Target, Family with sequence similarity 169 member B from Acanthomorphata (possibly a single domain): MSVAALSQVQSIAERLIVFLLSQVVERCFQEEALFLLHPRTERLKLLWSEGEAVGFYSVKHKGVLCDDWSGRCYLLPVLDTVLVRRSRRRRGFGLKMLQDFCSSFATEEFVGLSTPLSVSMLAVCRTFLQQHHEHRERLYEVEAPGAWSQRRNIWLNIQLRDSSTGDTEDTRDTEDTRDTEDT

Starting binder, a 69-residue minibinder: MSKSAAEARKERVKEFKKYIKEDKIELTKKQAKYLKSLVKIFKEYREYKGFDDDDEVLIQLIDAISKIR

The two are predicted to dock like this:
């Protein structure tokens, strides 16, 4: 099967590949702090397609420290970094990694993505949640450590944005509400 | 004072160089082929754009990787 395959990073060789991807190959995308360095305790998966490592993602599990200084720990699994090689984008690899993340934590009631979501990641989320209704109520944008007040439902926010901005072409806001609601 | 990203990168490179020197990095054929392609990409960038301003330590790592096997 020529599937783009995700595998857990376990070997020193695989960690070297992740390091090179983030620190050498994709350095022109340093706009995201996610490309700095990964703690050795962070879980990583490499995405392989046609003999190439085309991307990787990292996860902060429940109980993992949010940083080296605050002492706070994640309260839910959080997808922290998603990298797709620039030359390999728009081929569904981001979507595949999001699918794998959500499937890998299917027993968790809630899972998160680290805030803020990039424009690219938001687009991936929109496609994913359009296709996978079962994840709409469990996928959140999360500020560490992810207490309930630090979670924003991604699907709801997408729907709210679409409702408020999707009417830029509204040529006919129904005139009945407009002419009678002189408030 | 927290460790800068450059300092953390330098330490991580030192660790990888040690593993390479100690023959602790075992590569599958797929991994070896891929690492070779990454080394090529880095060297081409360096030669064409001259954009290796602050990462001499990465150059050292790339050279060490070229010697695996």
């Amino acid at each position: 099967m020529s599937v783009a395959a995700l595998s857990q990073v376990q070997s020193i060789a695989e960690r070297l590949i992740v390091f090179l991807l983030s620190q050498v190959v994709e350095r022109c995308f340093q706009e995201e702090a996610l490309f700095l360095l990964h703690p050795r305790t962070e879980r990583l998966k490499l995405l392989w397609s046609e003999g190439e490592a085309v991307g990787f993602y990292s996860v902060k599990h429940k109980g993992v420290l949010c940083d080296d200084w605050s002492g706070r720990c994640y309260l839910l699994p959080v997808l922290d970094t998603v990298l797709v090689r620039r030359s390999r984008r728009r081929r569904g690899f981001g979507l595949k990694m999001l699918q794998d993340f959500c499937s890998s934590f299917a027993t968790e009631e809630f899972v998160g993505l680290s805030t803020p979501l990039s424009v690219s990641m938001l687009a991936v989320c929109r496609t994913f949640l359009q296709q996978h209704h079962e994840h709409r109520e469990r996928l959140y944008e999360v500020e560490a450590p992810g207490a309930w007040s630090q979670r924003r439902n991604i699907w709801l926010n997408i729907q709210l944005r679409d409702s408020s901005t999707g009417d830029t072409e509204d040529t006919r806001d129904t005139e009945d509400t407009r002419d009678t609601e002189d408030t | 004072m927290s460790k800068s990203a450059a300092e953390a990168r330098k330490e991580r490179v030192k660790e990888f160089k040690k593993y390479i020197k100690e023959d602790k990095i075992e590569l599958t054929k797929k991994q070896a082929k891929y690492l070779k392609s990454l080394v090529k990409i880095f060297k081409e960038y360096r030669e064409y754009k001259g954009f290796d301003d602050d990462d001499e330590v990465l150059i050292q790592l790339i050279d060490a990787i070229s010697k695996i096997r």

The site centres on a helical stretch of the target that presents hydrophobic I12, L16, I17, F19, L20 and V24. To one side lies a loop carrying L37, H38 and R40, and to the other are strand residues W48, E52 and A53. The binder's first helix faces target F19 and the loop, its second runs from target W48 to V24, and its third helps cover the centre.

All structures and binding outcomes here come from computation, with nothing measured.

## Trial 1: K30R, Q31E

Predicted binding is improved by K30R and Q31E, and this pair goes into the running best. Arginine keeps the lysine's contact with target W48 and also reaches G51. Glutamate stays against target I17 and adds W48, despite sitting near the like-charged E14. Fuller coverage of the tryptophan may explain the gain, though neither mutation is tested alone.

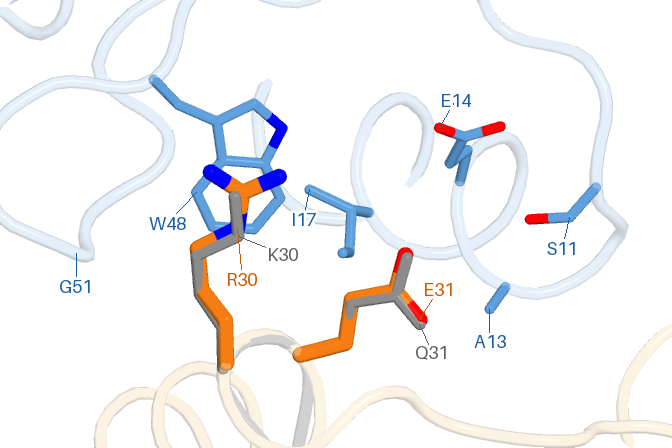
Q31E and K30R near target E14, I17, W48 and G51, with old side chains gray, new ones orange and target residues blue. The close-ups each come from a single predicted structure, whose polar contacts are dashed; only those that persist from model to model count as bonds in the text.

## Trial 2: E11I, L27A, E31S

With E11I, L27A and E31S, the design is predicted to bind far worse. No reliable pose emerges. Binder E11 and L27 only graze target R40 and A13, respectively, whereas E31 rests on I17 and W48. Serine may be too short to fill that space.

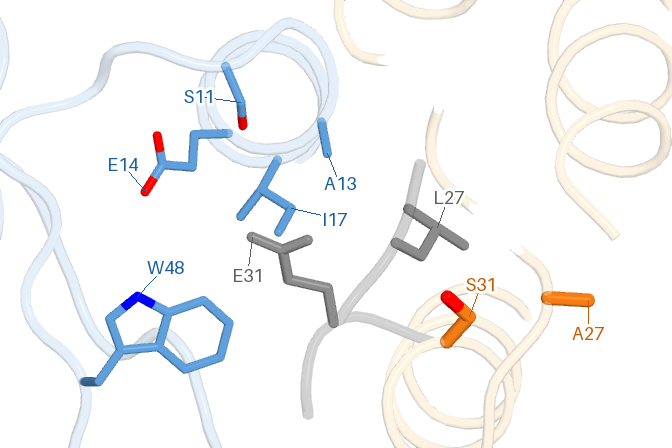
E31S and L27A laid onto the earlier pose, near target A13, E14, I17 and W48.

## Trial 3: R12S, E31A, I41K

R12S, E31A and I41K greatly reduce predicted binding. Binder R12 lies along target F19, L37 and R40 and hydrogen-bonds to the H38 backbone; serine retains only F19. Alanine at 31 scarcely reaches target I17 and W48. Lysine at 41 gives up contact with target F29 and brings positive charge near R85. Each change could contribute.

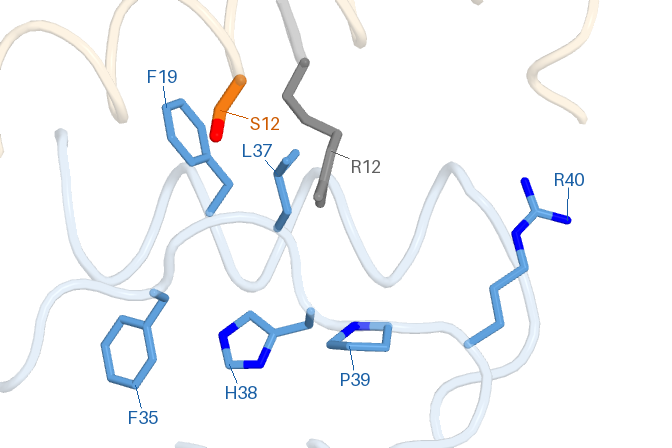
R12S beside target F19, L37, H38 and R40.

## Trial 4: K24Y, D55W

Together, K24Y and D55W are expected to hurt badly. Binder K24 only brushes target I12, but D55 forms a salt bridge with target R27, which a bulky, neutral tryptophan cannot make. That loss is a possible cause, although the variant has no dependable pose to inspect.

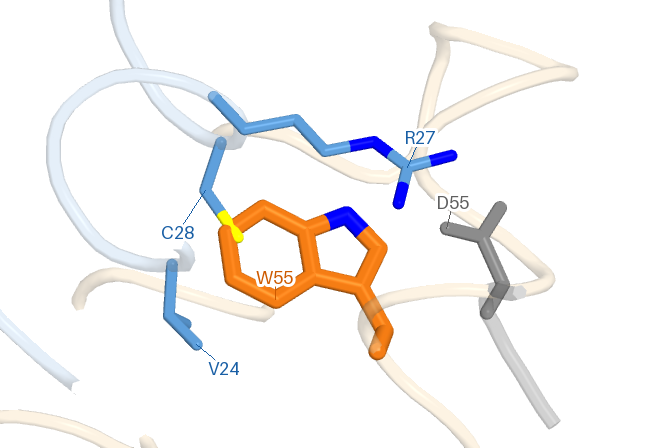
D55W laid onto the earlier pose, near target V24, R27 and C28.

## Trial 5: F16Y, L27F, Y34F

The variant carrying F16Y, L27F and Y34F is predicted to bind better and becomes the running best. Tyrosine at 16 stays on target I12, L16 and F19 and, in this model, hydrogen-bonds to the R15 backbone. Phenylalanine at 27 settles onto target A13 and L16, where leucine hardly reached A13.

At 34, removing the hydroxyl costs a hydrogen bond to the target A53 backbone, but the ring keeps its neighbours and adds L21. Broader hydrophobic contact plausibly helps, with the credit shared across the set.

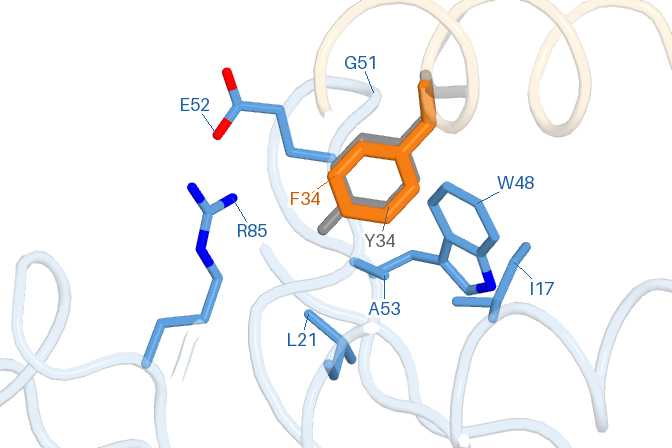
Y34F among target I17, L21, W48, E52 and A53.

## Trial 6: M1F, L38F, Y45D

Predicted binding is reduced by M1F, L38F and Y45D. Binder position 1 makes no lasting contact either way. Phenylalanine at 38 keeps target L20 and V25 and adds V24. Aspartate at 45, however, loses both the tyrosine's packing against target C28 and its hydrogen bond to that backbone, which may outweigh the added contact.

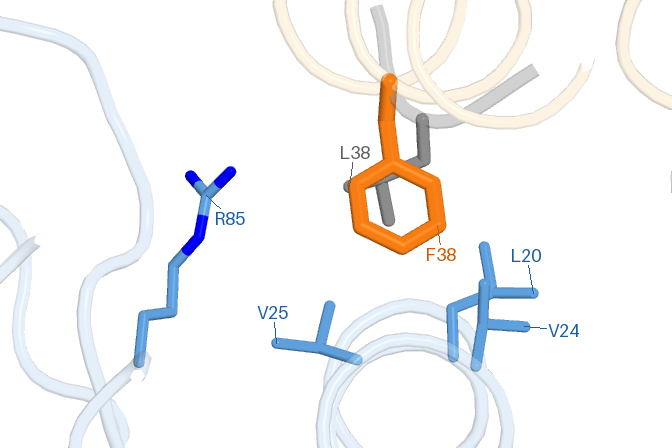
L38F beside target L20, V24, V25 and R85.

## Trial 7: M1L, R30M, F51Y

M1L, R30M and F51Y leave predicted binding essentially unchanged, so the running best stands. Binder positions 1 and 51 have no stable contact with the target. Methionine at 30 covers target W48 and G51 as arginine does, suggesting that a long, flexible side chain matters more here than positive charge.

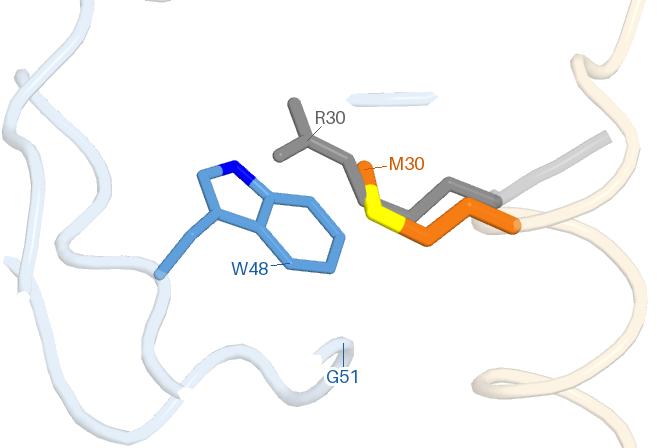
R30M next to target W48 and G51.

## Trial 8: A5E, Y19L, S37K

A5E, Y19L and S37K are expected to help, and all are carried forward. Glutamate at 5 reaches target L36, while leucine at 19 preserves the tyrosine's contact with target I12. Lysine at 37 forms a salt bridge with target E52, where serine made no lasting contact. The gain may come from longer side chains engaging the rim of the site.

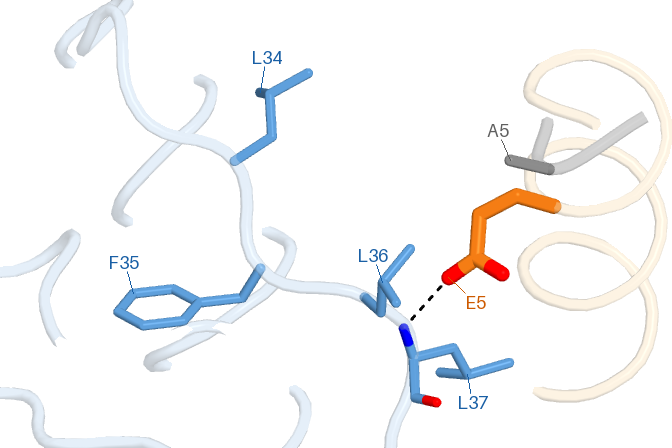
A5E beside target L34, F35, L36 and L37.

## Trial 9: R12M, K14Q, Y45A

After R12M, K14Q and Y45A, the design is predicted to bind worse. Methionine at 12 keeps target F19 and L37 but loses R40 and the hydrogen bond to H38, so hydrophobic length seems an incomplete substitute for arginine. Alanine at 45 only just reaches target C28, a second possible cost. Binder position 14 stays out of contact.

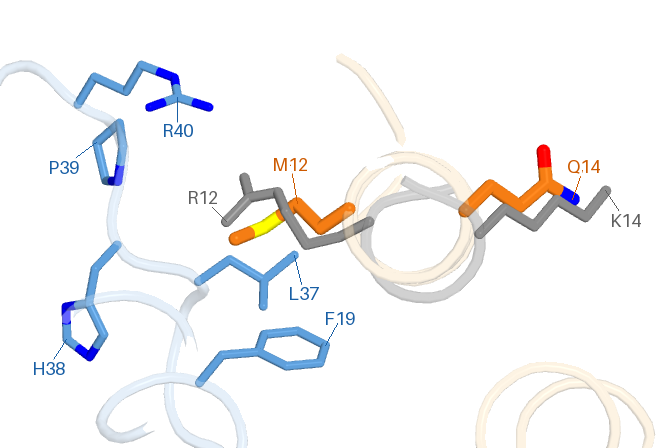
R12M and K14Q, with target F19, L37, H38, P39 and R40.

## Trial 10: A6V, E47K

A6V and E47K make no appreciable difference to predicted binding and are not kept. Neither position engages the target. Binder Y45 loses its hydrogen bond to target C28 and gains contact with R27, hinting that this bond is dispensable while the ring remains packed.

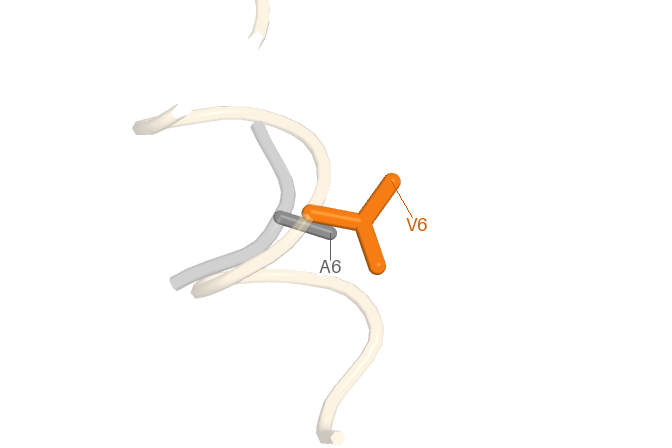
A6V, with no target residue close enough to draw.

## Trial 11: E5I, R12T

The pair E5I and R12T is expected to hurt. Isoleucine at 5 loses target L36. Threonine at 12 touches only target F19, apparently too short to reach the loop. Binder E15 also loses its salt bridge with target R40, and binder Y45 its hydrogen bond to target C28. A looser hold on the loop is a reasonable explanation.

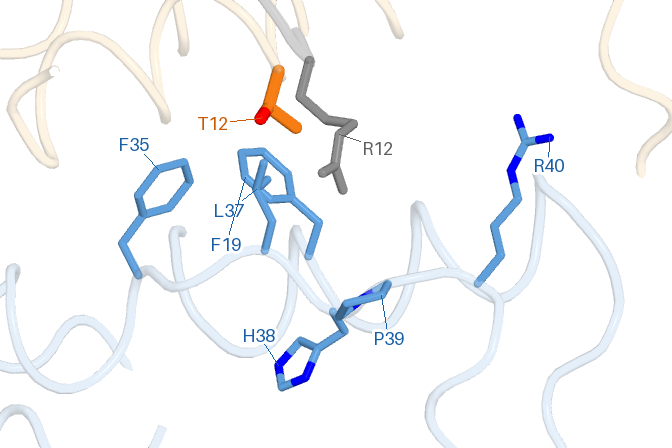
R12T near target F19, L37, H38 and R40.

## Trial 12: R30V, L35Y

Predicted binding is sharply reduced with R30V and L35Y. The complex cannot be modelled with confidence, so any explanation is tentative. Short, branched valine may fail to span target W48 and G51, while tyrosine may crowd the hydrophobic space that binder L35 occupies against target L16 and I17.

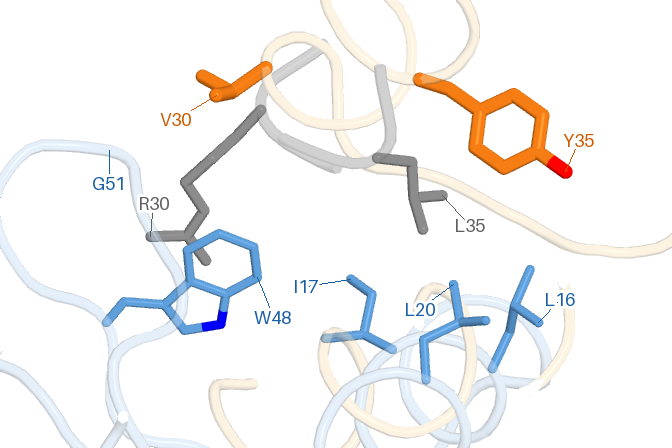
L35Y and R30V laid onto the earlier pose, near target L16, I17, L20, W48 and G51.

## Trial 13: E15I, E31N

E15I with E31N is predicted to bind much worse, and its placement on the target is uncertain. Isoleucine cannot form the salt bridge from binder E15 to target R40. Asparagine at 31 is polar but shorter than glutamate or the original glutamine, and may fall short of target I17 and W48.

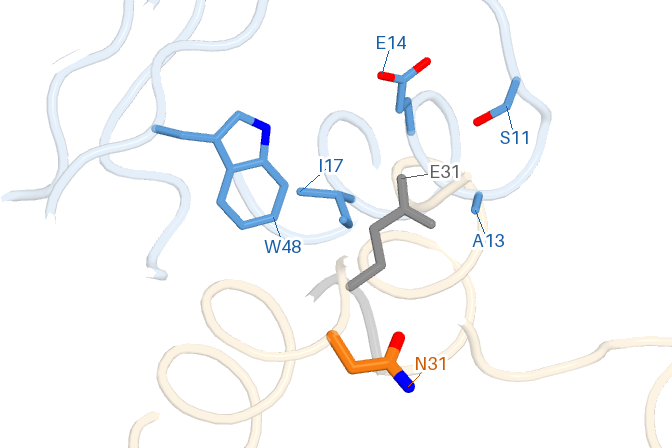
E31N laid onto the earlier pose, near target E14, I17 and W48.

## Trial 14: E26P, E31A

Combining E26P and E31A lowers predicted binding greatly. No trustworthy pose results. Binder E26 only skims target A13, but proline could distort the loop between binder I25 and F27, both interface residues. Alanine at 31 again removes most of the side chain facing target I17 and W48.

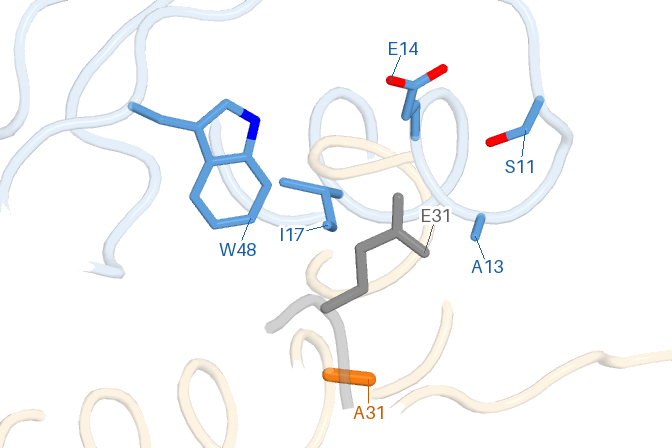
E31A laid onto the earlier pose, beside target A13, E14, I17 and W48.

## Trial 15: Y16D, E31L

Y16D and E31L are expected to hurt severely, leaving the pose unresolved. Aspartate would put a charge where binder Y16 meets hydrophobic target I12, L16 and F19. Leucine at 31 removes the like charge near target E14, but its branched shape may fit poorly. Its own effect cannot be separated from that of Y16D.

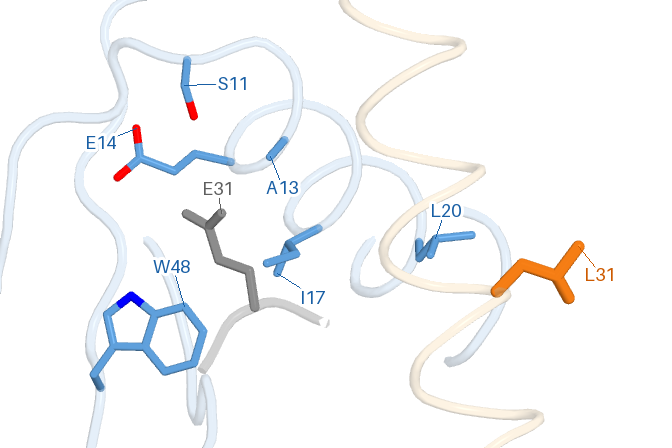
E31L laid onto the earlier pose, near target E14, I17, L20 and W48.

## Trial 16: Y16V, R30W

For Y16V and R30W, predicted binding is far weaker, again without a credible pose. Valine is hydrophobic but probably too small to replace a ring across target I12, L16 and F19. Rigid tryptophan may also fit badly against target W48 and G51, where flexible side chains are accommodated.

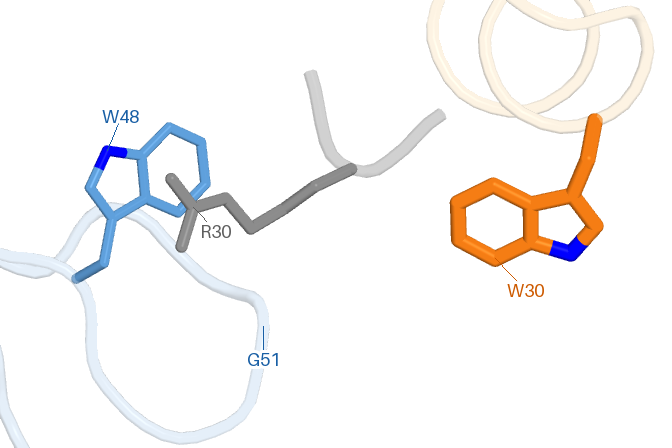
R30W laid onto the earlier pose, next to target W48 and G51.

## What this target wants

The best design overall comes from trial 8 and carries A5E, F16Y, Y19L, L27F, K30R, Q31E, Y34F and S37K. It is predicted to bind far better than the start, with a confidently modelled interface.

Final binder: MSKSEAEARKERVKEYKKLIKEDKIEFTKREAKFLKKLVKIFKEYREYKGFDDDDEVLIQLIDAISKIR

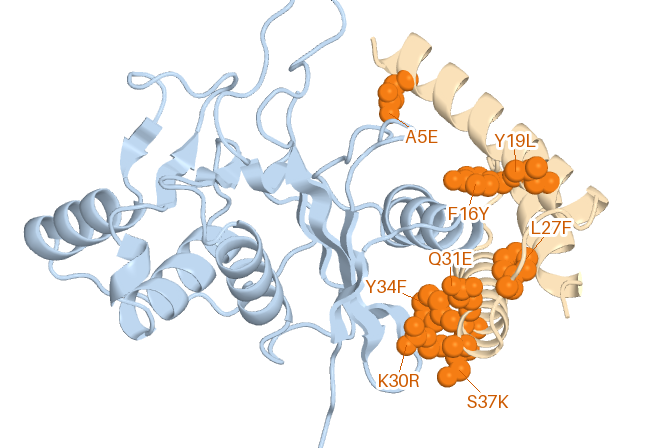
The final complex, with the target pale blue, the binder pale orange and side chains that differ from the start as orange spheres.

The predictions favor a hydrophobic centre, with aromatic rings at binder positions 16, 27 and 34 covering target I12, A13, L16, I17, F19 and W48. Binder V13, L19, I25, L35, L38, F42, L58 and I65 complete that surface, and Y45 extends it to target C28.

Around this centre, they favor long side chains. Binder R12 lies across target F19 and hydrogen-bonds to the H38 backbone, while position 30 accepts arginine or methionine over target W48. Glutamate is the preferred residue at 31, as every variant replacing it is predicted to bind far worse, though always with other mutations present. At the rim, binder E5 reaches target L36, binder E15 pairs with target R40, and binder K37 pairs with target E52.

Since the mutations come in groups, the cautions are inferences too. The predictions argue against replacing binder R12, shrinking positions 16, 31 or 45, putting valine or tryptophan at 30, enlarging L35, or removing the acids at 15 and 55. Changes at binder positions 1, 6, 47 and 51, away from the interface, appear to offer little.